# Side-chain requirements of a minibinder for a peroxiredoxin

The target was a thioredoxin-dependent peroxiredoxin, a member of an enzyme family that reduces peroxides.

Target sequence: MKPGDKVEDFTLQNQDGEDVSLSNFKGSPVVLFFYPRADTPGCTIESCGFRDAFKKFQKEGIVVLGISRDTVKAQKKFKDKYDLPYDLLADDEMTLINRYDLIKPKNMYGKLVKGVKRTTYLIGPDQRLIHIFEDVKPEGHAEEVLALLKKQSKKD

Starting sequence of the 86-residue minibinder: SRREAIRDARRRLSANFRFAVIYFIRRVQRIPRRIKQLREMKRSGASEKEIRKLEKEIRKAIKSLPKMLLEIIILAIAVTIVFSLP

Folding the sequences together gives this model.
């Protein structure tokens, strides 16, 4: 998937077992940030960064969605623990993760294991891809996303 | 420019209004699902801790509805004002 492509619709359950479809947010920019696993240090830093900047995203009318392979129940625990104000989507069957080809081999204590790449997709109000942040570093990421979307909004 | 600022405000307020309505509807729909879940948990012999946790969630959801409705009304007024600008 490349910038400018129409993003295929999807439906996943959020932390409360409620269906969330990408098409629900037509007319608004959408941030889809994928994290490897809920309640781990990097995922927590990234998620709390979006939480701390959330009012700025709301002011700009930007939707923020966190996505991982965690279950609905695990996403609920993560959301409650850190008071995250946005939806966390459970891709526990890895449907969207596989569609976006986000599984990458990792060297973990000398063993090769498979993990989800930390990746963020920016989707425009027209449901077309604006940008992909690959190999995301959690610190400061929410601010970098917001800055790019504000520049994109002014061009339009 | 003023034209850009008004356009941006219209877009942002419209989005916030739509989302407030969506979240309210989701909350209203979630309550009967959680009540049905609670009945099933009691029938299947789930722990008192799990039952109390779900009861608390249901009560919190119900108590949040008036505040959410007020937010929708406030946003509807703000949208009306912003779309009345020349």
């Amino acid at each position: 998937m490349k910038p400018g492509d129409k993003v295929e619709d999807f439906t996943l359950q959020n932390q409360d077992g409620e269906d969330v479809s990408l098409s629900n947010f037509k007319g608004s920019p959408v941030v889809l940030f994928f994290y490897p696993r809920a309640d781990t240090p990097g995922c927590t830093i990234e998620s709390c960064g979006f939480r701390d900047a959330f009012k700025k995203f709301q002011k700009e009318g930007i939707v923020v969605l966190g996505i991982s392979r965690d279950t609905v129940k695990a996403q609920k625990k993560f959301k409650d623990k850190y008071d995250l104000p946005y939806d966390l989507l459970a891709d526990d069957e890895m449907t969207l993760i596989n569609r976006y080809d986000l599984i990458k081999p990792k060297n973990m204590y000398g063993k090769l294991v498979k993990g989800v790449k930390r990746t963020t997709y920016l989707i425009g109000p027209d449901q077309r891809l604006i940008h992909i942040f690959e190999d995301v570093k959690p610190e400061g990421h929410a601010e970098e996303v917001l800055a790019l979307l504000k520049k994109q909004s002014k061009k339009d | 420019s003023r034209r850009e600022a008004i356009r941006d405000a219209r877009r942002r307020l419209s989005a916030n209004f739509r989302f407030a309505v969506i979240y309210f509807i989701r909350r209203v729909q979630r309550i009967p699902r959680r009540i049905k879940q609670l009945r099933e948990m009691k029938r299947s012999g789930a722990s008192e801790k799990e039952i109390r946790k779900l009861e608390k969630e249901i009560r919190k959801a119900i108590k949040s509805l008036p505040k959410m409705l007020l937010e929708i009304i406030i946003l509807a007024i703000a949208v009306t004002i912003v779309f009345s600008l020349p």

The site on the target combined an acidic patch (Asp16, Glu18 and Asp87), a partly hydrophobic surface (Asn24 to Ser28, with Val63), and the end of a helix (Gln58 to Gly61). Helix 1 of the binder ran across all three, while helix 2 approached target Lys76 and Asp80.

Each variant carried one mutation in the binder and was ranked against the baseline, the best design up to that point. All structures and binding effects were model predictions, and experiments might show otherwise.

## The middle of helix 1 and the acidic patch

In the I22Y variant, predicted binding was much stronger than in the starting design. Binder Ile22 had made no lasting contact, whereas the tyrosine lay against target Asn24 and Phe25 and hydrogen-bonded to Asn24. Its longer, polar-tipped side chain probably reached a surface that isoleucine could not. Although binder Asn16 lost its hydrogen bond to the backbone of target Gln58, I22Y entered the baseline.

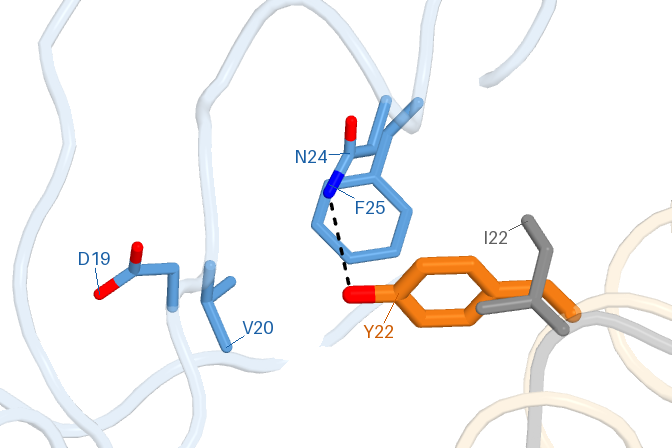
I22Y, with the old side chain in gray, the new one in orange, and target Asp19, Val20, Asn24 and Phe25 in blue. Here and below, any dashes link polar atoms that lie close in one sampled model; a bond that most other predictions lack is treated as absent in the text.

The computed effect of R26M was much weaker binding. Methionine still rested on target Glu18, but the arginine's salt bridges to Glu18 and Asp87 were gone. Charge pairing here appeared to matter in this particular baseline, and Arg26 was retained.

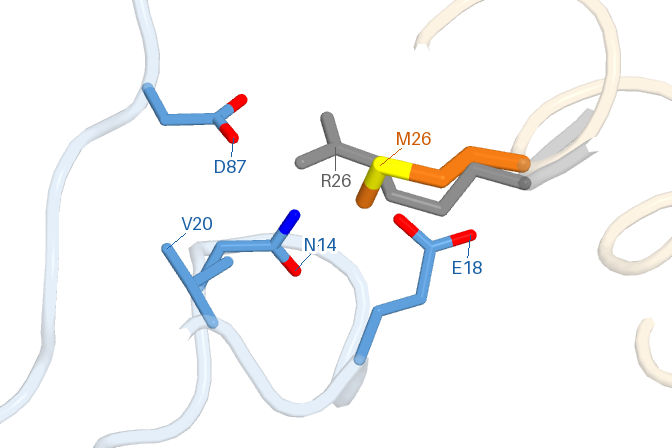
R26M beside target Asn14, Glu18, Val20 and Asp87.

R30H seemed to diminish predicted affinity sharply. Binder Arg30 had formed salt bridges with target Asp16 and Glu18. Histidine touched both and hydrogen-bonded to Glu18 but made neither bridge, and binder Arg33 also lost its bridge to Glu18. New contacts with target Gly27 and Gly61 did not compensate, suggesting that a short, largely neutral side chain suited the acidic patch poorly.

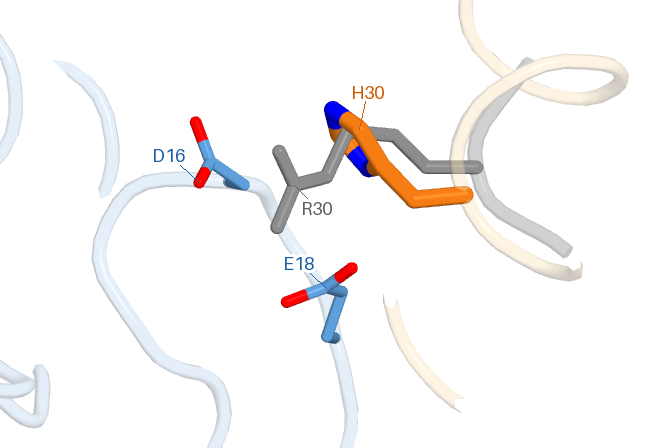
R30H with target Asp16 and Glu18.

In the I22Y baseline, the R30I mutation gave weaker modelled binding. Isoleucine packed against target Glu18 but could pair with neither carboxylate, and the bridge from binder Arg33 again disappeared, although binder Asn16 regained its hydrogen bond. Both replacements pointed to a need for positive charge at position 30, and neither was kept.

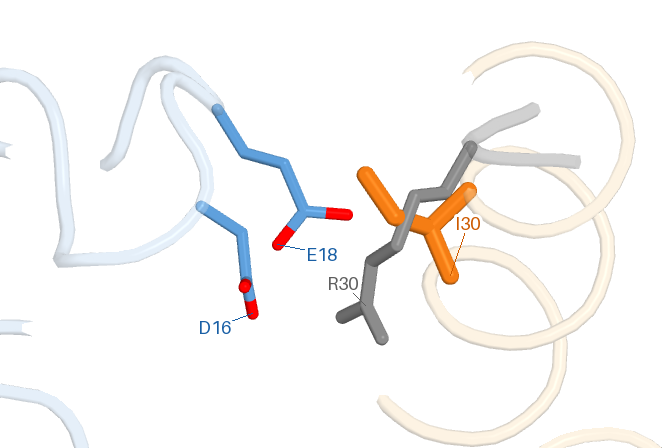
R30I with target Asp16 and Glu18.

## The earlier turns of helix 1

The expected effect of A15Y was a large loss of binding, and the mutation was discarded. Binder Ala15 had only grazed target Ser28 and Gly61. The tyrosine variant could not be placed reliably on the target, so no contacts were available to explain the loss. One possibility was that the space could not accommodate a ring.

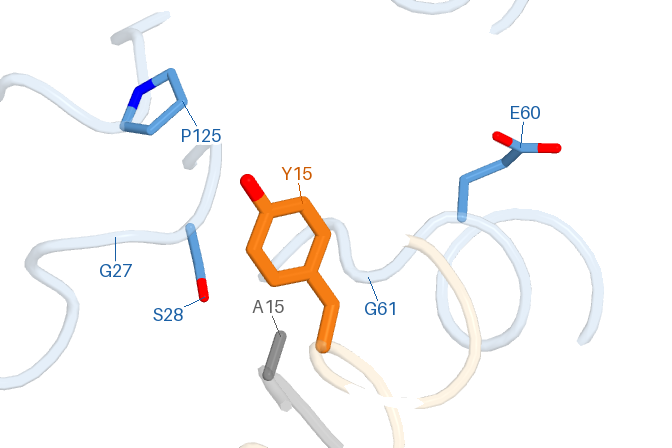
A15Y with target Gly27, Ser28, Glu60, Gly61 and Pro125.

R7K seemed to leave computed affinity intact. Neither arginine nor lysine engaged the target consistently from this position, and the charge was conserved, so the interface presumably changed little. The baseline kept Arg7.

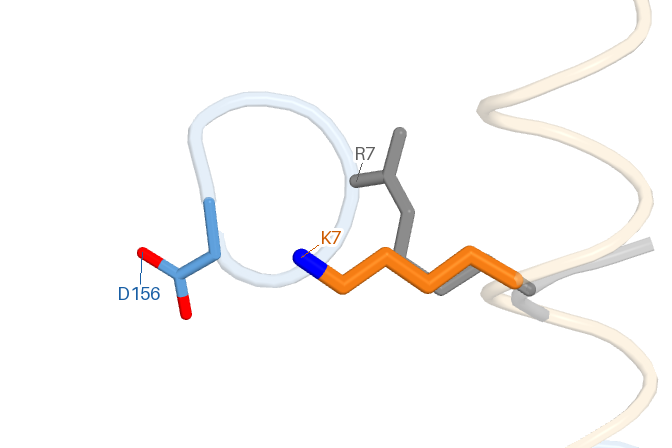
R7K and target Asp156.

In the R18K variant, binding was predicted to be about as strong as in the baseline. Binder Arg18 had hydrogen-bonded to target Ser28, and lysine bonded instead to the backbone of target Lys26. One polar contact with this loop apparently served as well as another, and the mutation was not adopted.

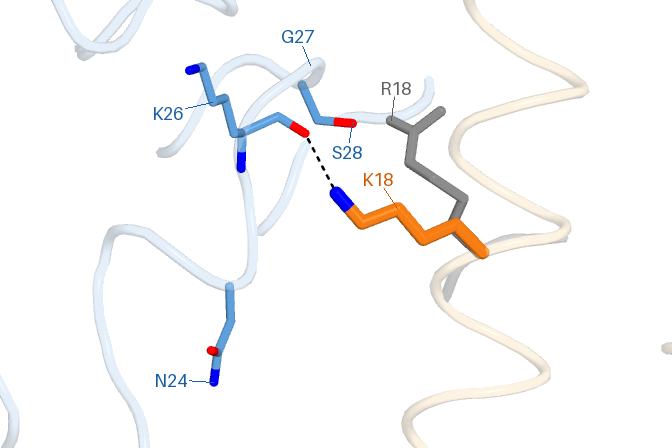
R18K beside target Asn24, Lys26, Gly27 and Ser28.

The modelled effect of F19I was stronger binding. Binder Phe19 had lain against target Phe25, Ser28 and Val63, whereas isoleucine kept only the contact with Val63. The contacts alone did not explain the gain, though a smaller hydrophobic side chain may have let the helix settle more comfortably. F19I joined I22Y in the baseline.

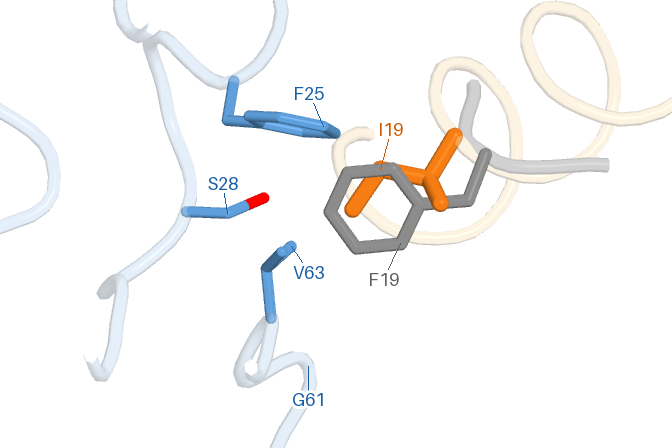
F19I with target Phe25, Ser28, Gly61 and Val63.

## Charged positions on the two helices

R33Y appeared to leave predicted affinity essentially unchanged. Binder Arg33 had bonded to the backbone of target Asp16 and paired with Glu18, while tyrosine found no regular partner. Binder Arg30 also stopped packing against Asp16, and binder Glu57 lost its salt bridge to target Lys76. A new salt bridge and backbone hydrogen bond from binder Arg11 to target Glu60 may have offset these losses.

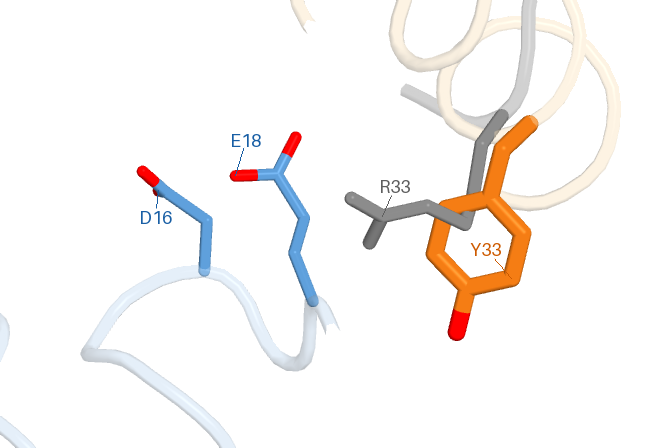
R33Y with target Asp16 and Glu18.

In the R33E variant, computed binding roughly matched the baseline. Glutamate kept none of the arginine's contacts, binder Arg30 lost its hold on target Asp16, and binder Arg18 lost a bond to the backbone of target Lys26. Binder Arg11 and Ala15 meanwhile gained contacts with target Glu60 and Gly61, respectively. Tolerance of a reversed charge suggested that Arg33 was dispensable, though it stayed in the baseline.

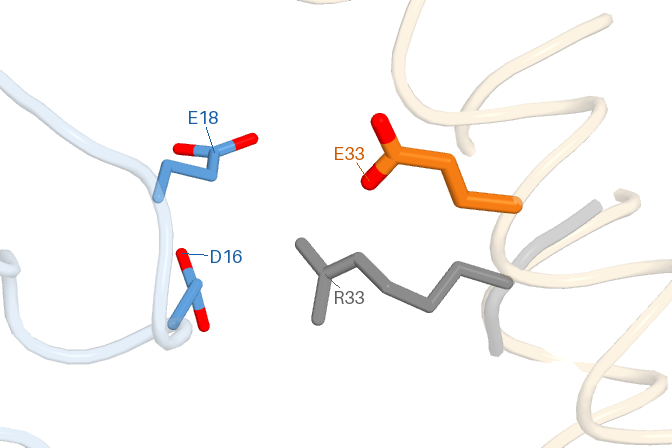
R33E with target Asp16 and Glu18.

The predicted effect of E57D was neither stronger nor weaker binding. On helix 2, binder Glu57 had paired with target Lys76 while lying near the like charge of target Asp80. The shorter aspartate scarcely reached Lys76, so an attraction and a repulsion may have been lost together. Helix 1 gained hydrogen bonds to the target backbone from Gln58 to Glu60 and lost one at Lys26. Glu57 was retained.

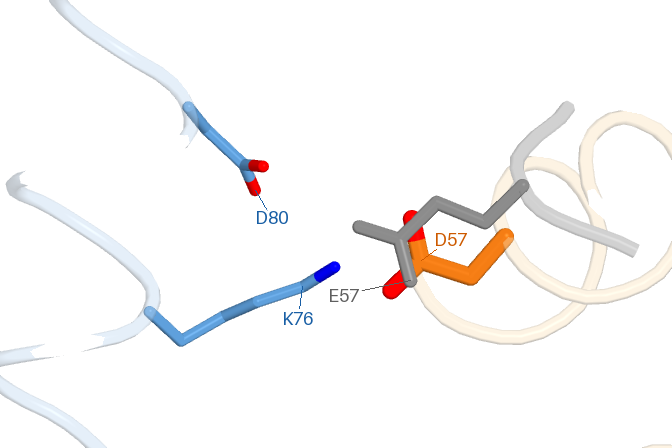
E57D with target Lys76 and Asp80.

## Helix 1 between positions 16 and 26

R26Y seemed to diminish modelled affinity greatly and was rejected. The mutation removed the arginine that had paired with target Glu18 and Asp87, and no dependable binding arrangement emerged. A rigid ring may have fitted poorly there, but no contacts could confirm this.

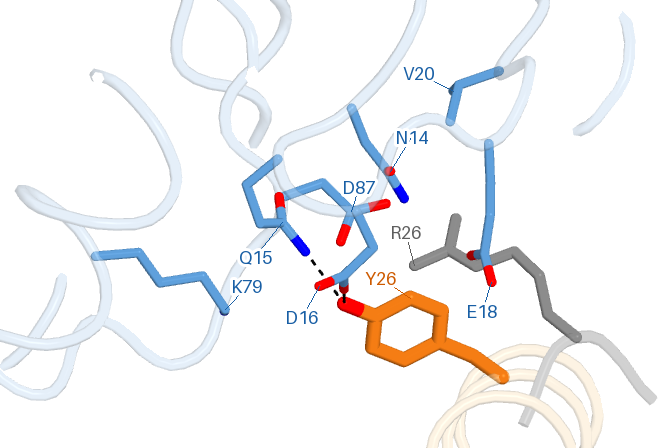
R26Y among target residues including Asn14, Asp16, Glu18, Val20 and Asp87.

In the Y22T variant, predicted binding was weaker than in the baseline. Threonine lost both the hydrogen bond to target Asn24 and the packing against Asn24 and Phe25. Like the original isoleucine, it was probably too short, and its hydroxyl offered little without the reach. Tyr22 remained in the binder.

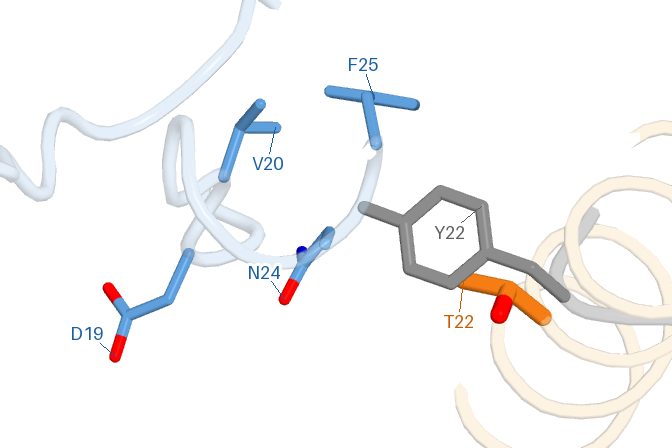
Y22T with target Asp19, Val20, Asn24 and Phe25.

The expected effect of R26F was much weaker binding. As with tyrosine, the partner of target Glu18 and Asp87 was removed and the binder's placement became uncertain. The shared result implicated the aromatic ring more than the tyrosine hydroxyl, and the baseline stood.

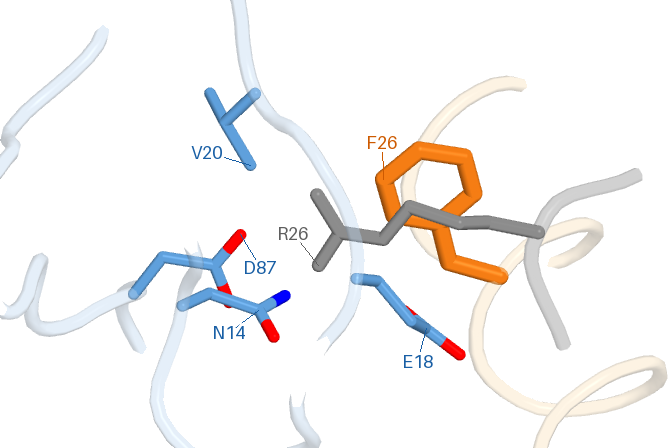
R26F beside target Asn14, Glu18, Val20 and Asp87.

Y23K appeared to preserve computed affinity. Binder Tyr23 had only brushed target Phe25, Val63 and Asp87, so little was presumably lost when lysine made no stable contact. Elsewhere, hydrogen bonds formed to the backbones of target Gly27 and Gln58, and the salt bridge to target Lys76 disappeared. The mutation was not carried forward.

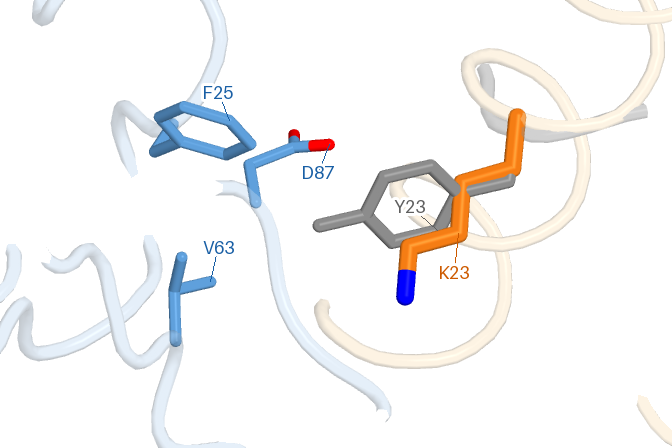
Y23K with target Phe25, Val63 and Asp87.

In an R26M variant built on the baseline carrying I22Y and F19I, predicted binding was about as strong as in that baseline. Methionine again lay against target Glu18 without either salt bridge, yet the earlier penalty was absent. The two backgrounds differed only by F19I, which may have reduced the reliance on those bridges. New hydrogen bonds from binder Arg12 and Asn16 to the backbones of target Lys59 and Gln58 may also have helped, although one to target Lys26 was lost. Arg26 stayed in the binder.

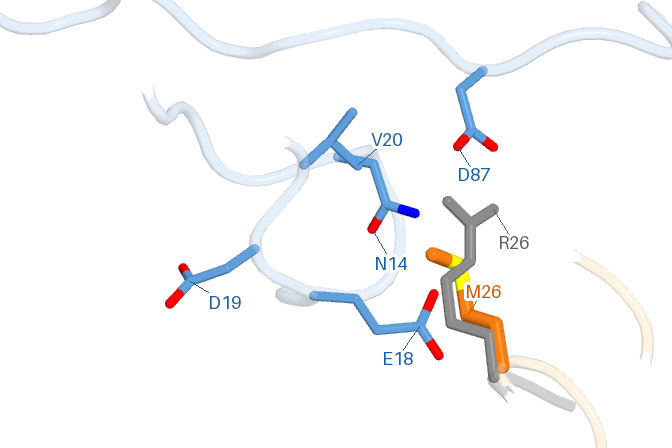
R26M with target Asn14, Glu18, Asp19, Val20 and Asp87.

The computed effect of N16Q was stronger binding. In the baseline, binder Asn16 had only skimmed target Gln58, Lys59 and Gly61. Glutamine packed against Lys59 and hydrogen-bonded to its backbone, probably because the extra methylene brought the amide within reach. Nearby, binder Ala15 settled against target Gly61, and binder Arg18 gained packing and a backbone hydrogen bond at target Gly27. N16Q was added to the baseline.

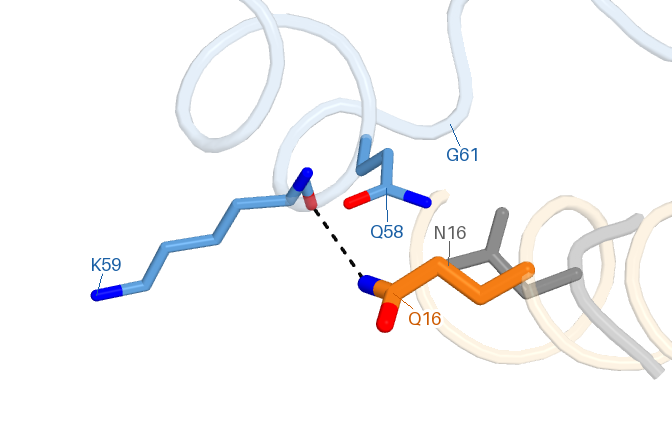
N16Q with target Gln58, Lys59 and Gly61.

R26M, introduced into the baseline containing Gln16, seemed to leave predicted affinity intact. Contact with target Glu18 persisted and the bridges to Glu18 and Asp87 were lost, this time with no gains elsewhere. A flexible, uncharged side chain was apparently sufficient in this background, but it offered no advantage and was not kept.

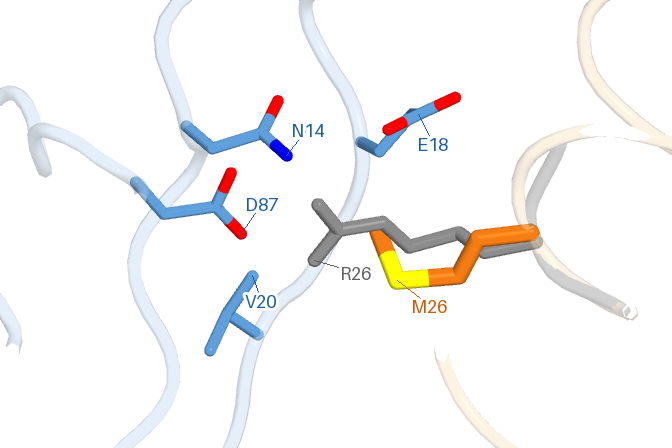
R26M beside target Asn14, Glu18, Val20 and Asp87.

## The interface as a whole

The best design combined I22Y, F19I and N16Q. Its predicted binding was much stronger than that of the starting design, and its interface was modelled with confidence.

Final sequence: SRREAIRDARRRLSAQFRIAVYYFIRRVQRIPRRIKQLREMKRSGASEKEIRKLEKEIRKAIKSLPKMLLEIIILAIAVTIVFSLP

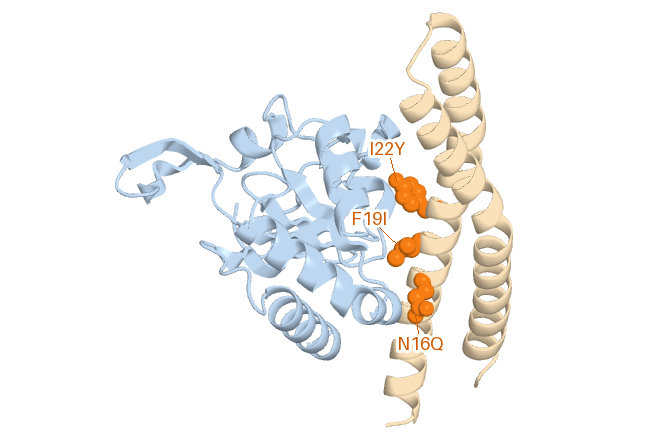
The final complex, with the target in pale blue, the binder in pale orange, and side chains that differ from the start as orange spheres.

The predictions favored a binder whose first helix matched side-chain length to each part of the site. Tyrosine at position 22 reached target Asn24 and Phe25 where shorter residues did not. Isoleucine was preferred to phenylalanine at position 19, against target Val63, and glutamine to asparagine at position 16, against the backbone of target Lys59. Position 15, facing target Gly61, appeared best kept small, although only tyrosine was tried in place of alanine.

At the acidic patch, the predictions favored arginine at binder position 30, paired with target Asp16 and Glu18. Arginine was also the safest choice at position 26, where methionine was tolerated only in backgrounds containing Ile19. Binder positions 7, 18, 23, 33 and 57 accepted the mutations tried, even where a salt bridge was lost. The changes to avoid were aromatic rings at positions 15 and 26, a short side chain at position 22, and removal of the positive charge at position 30.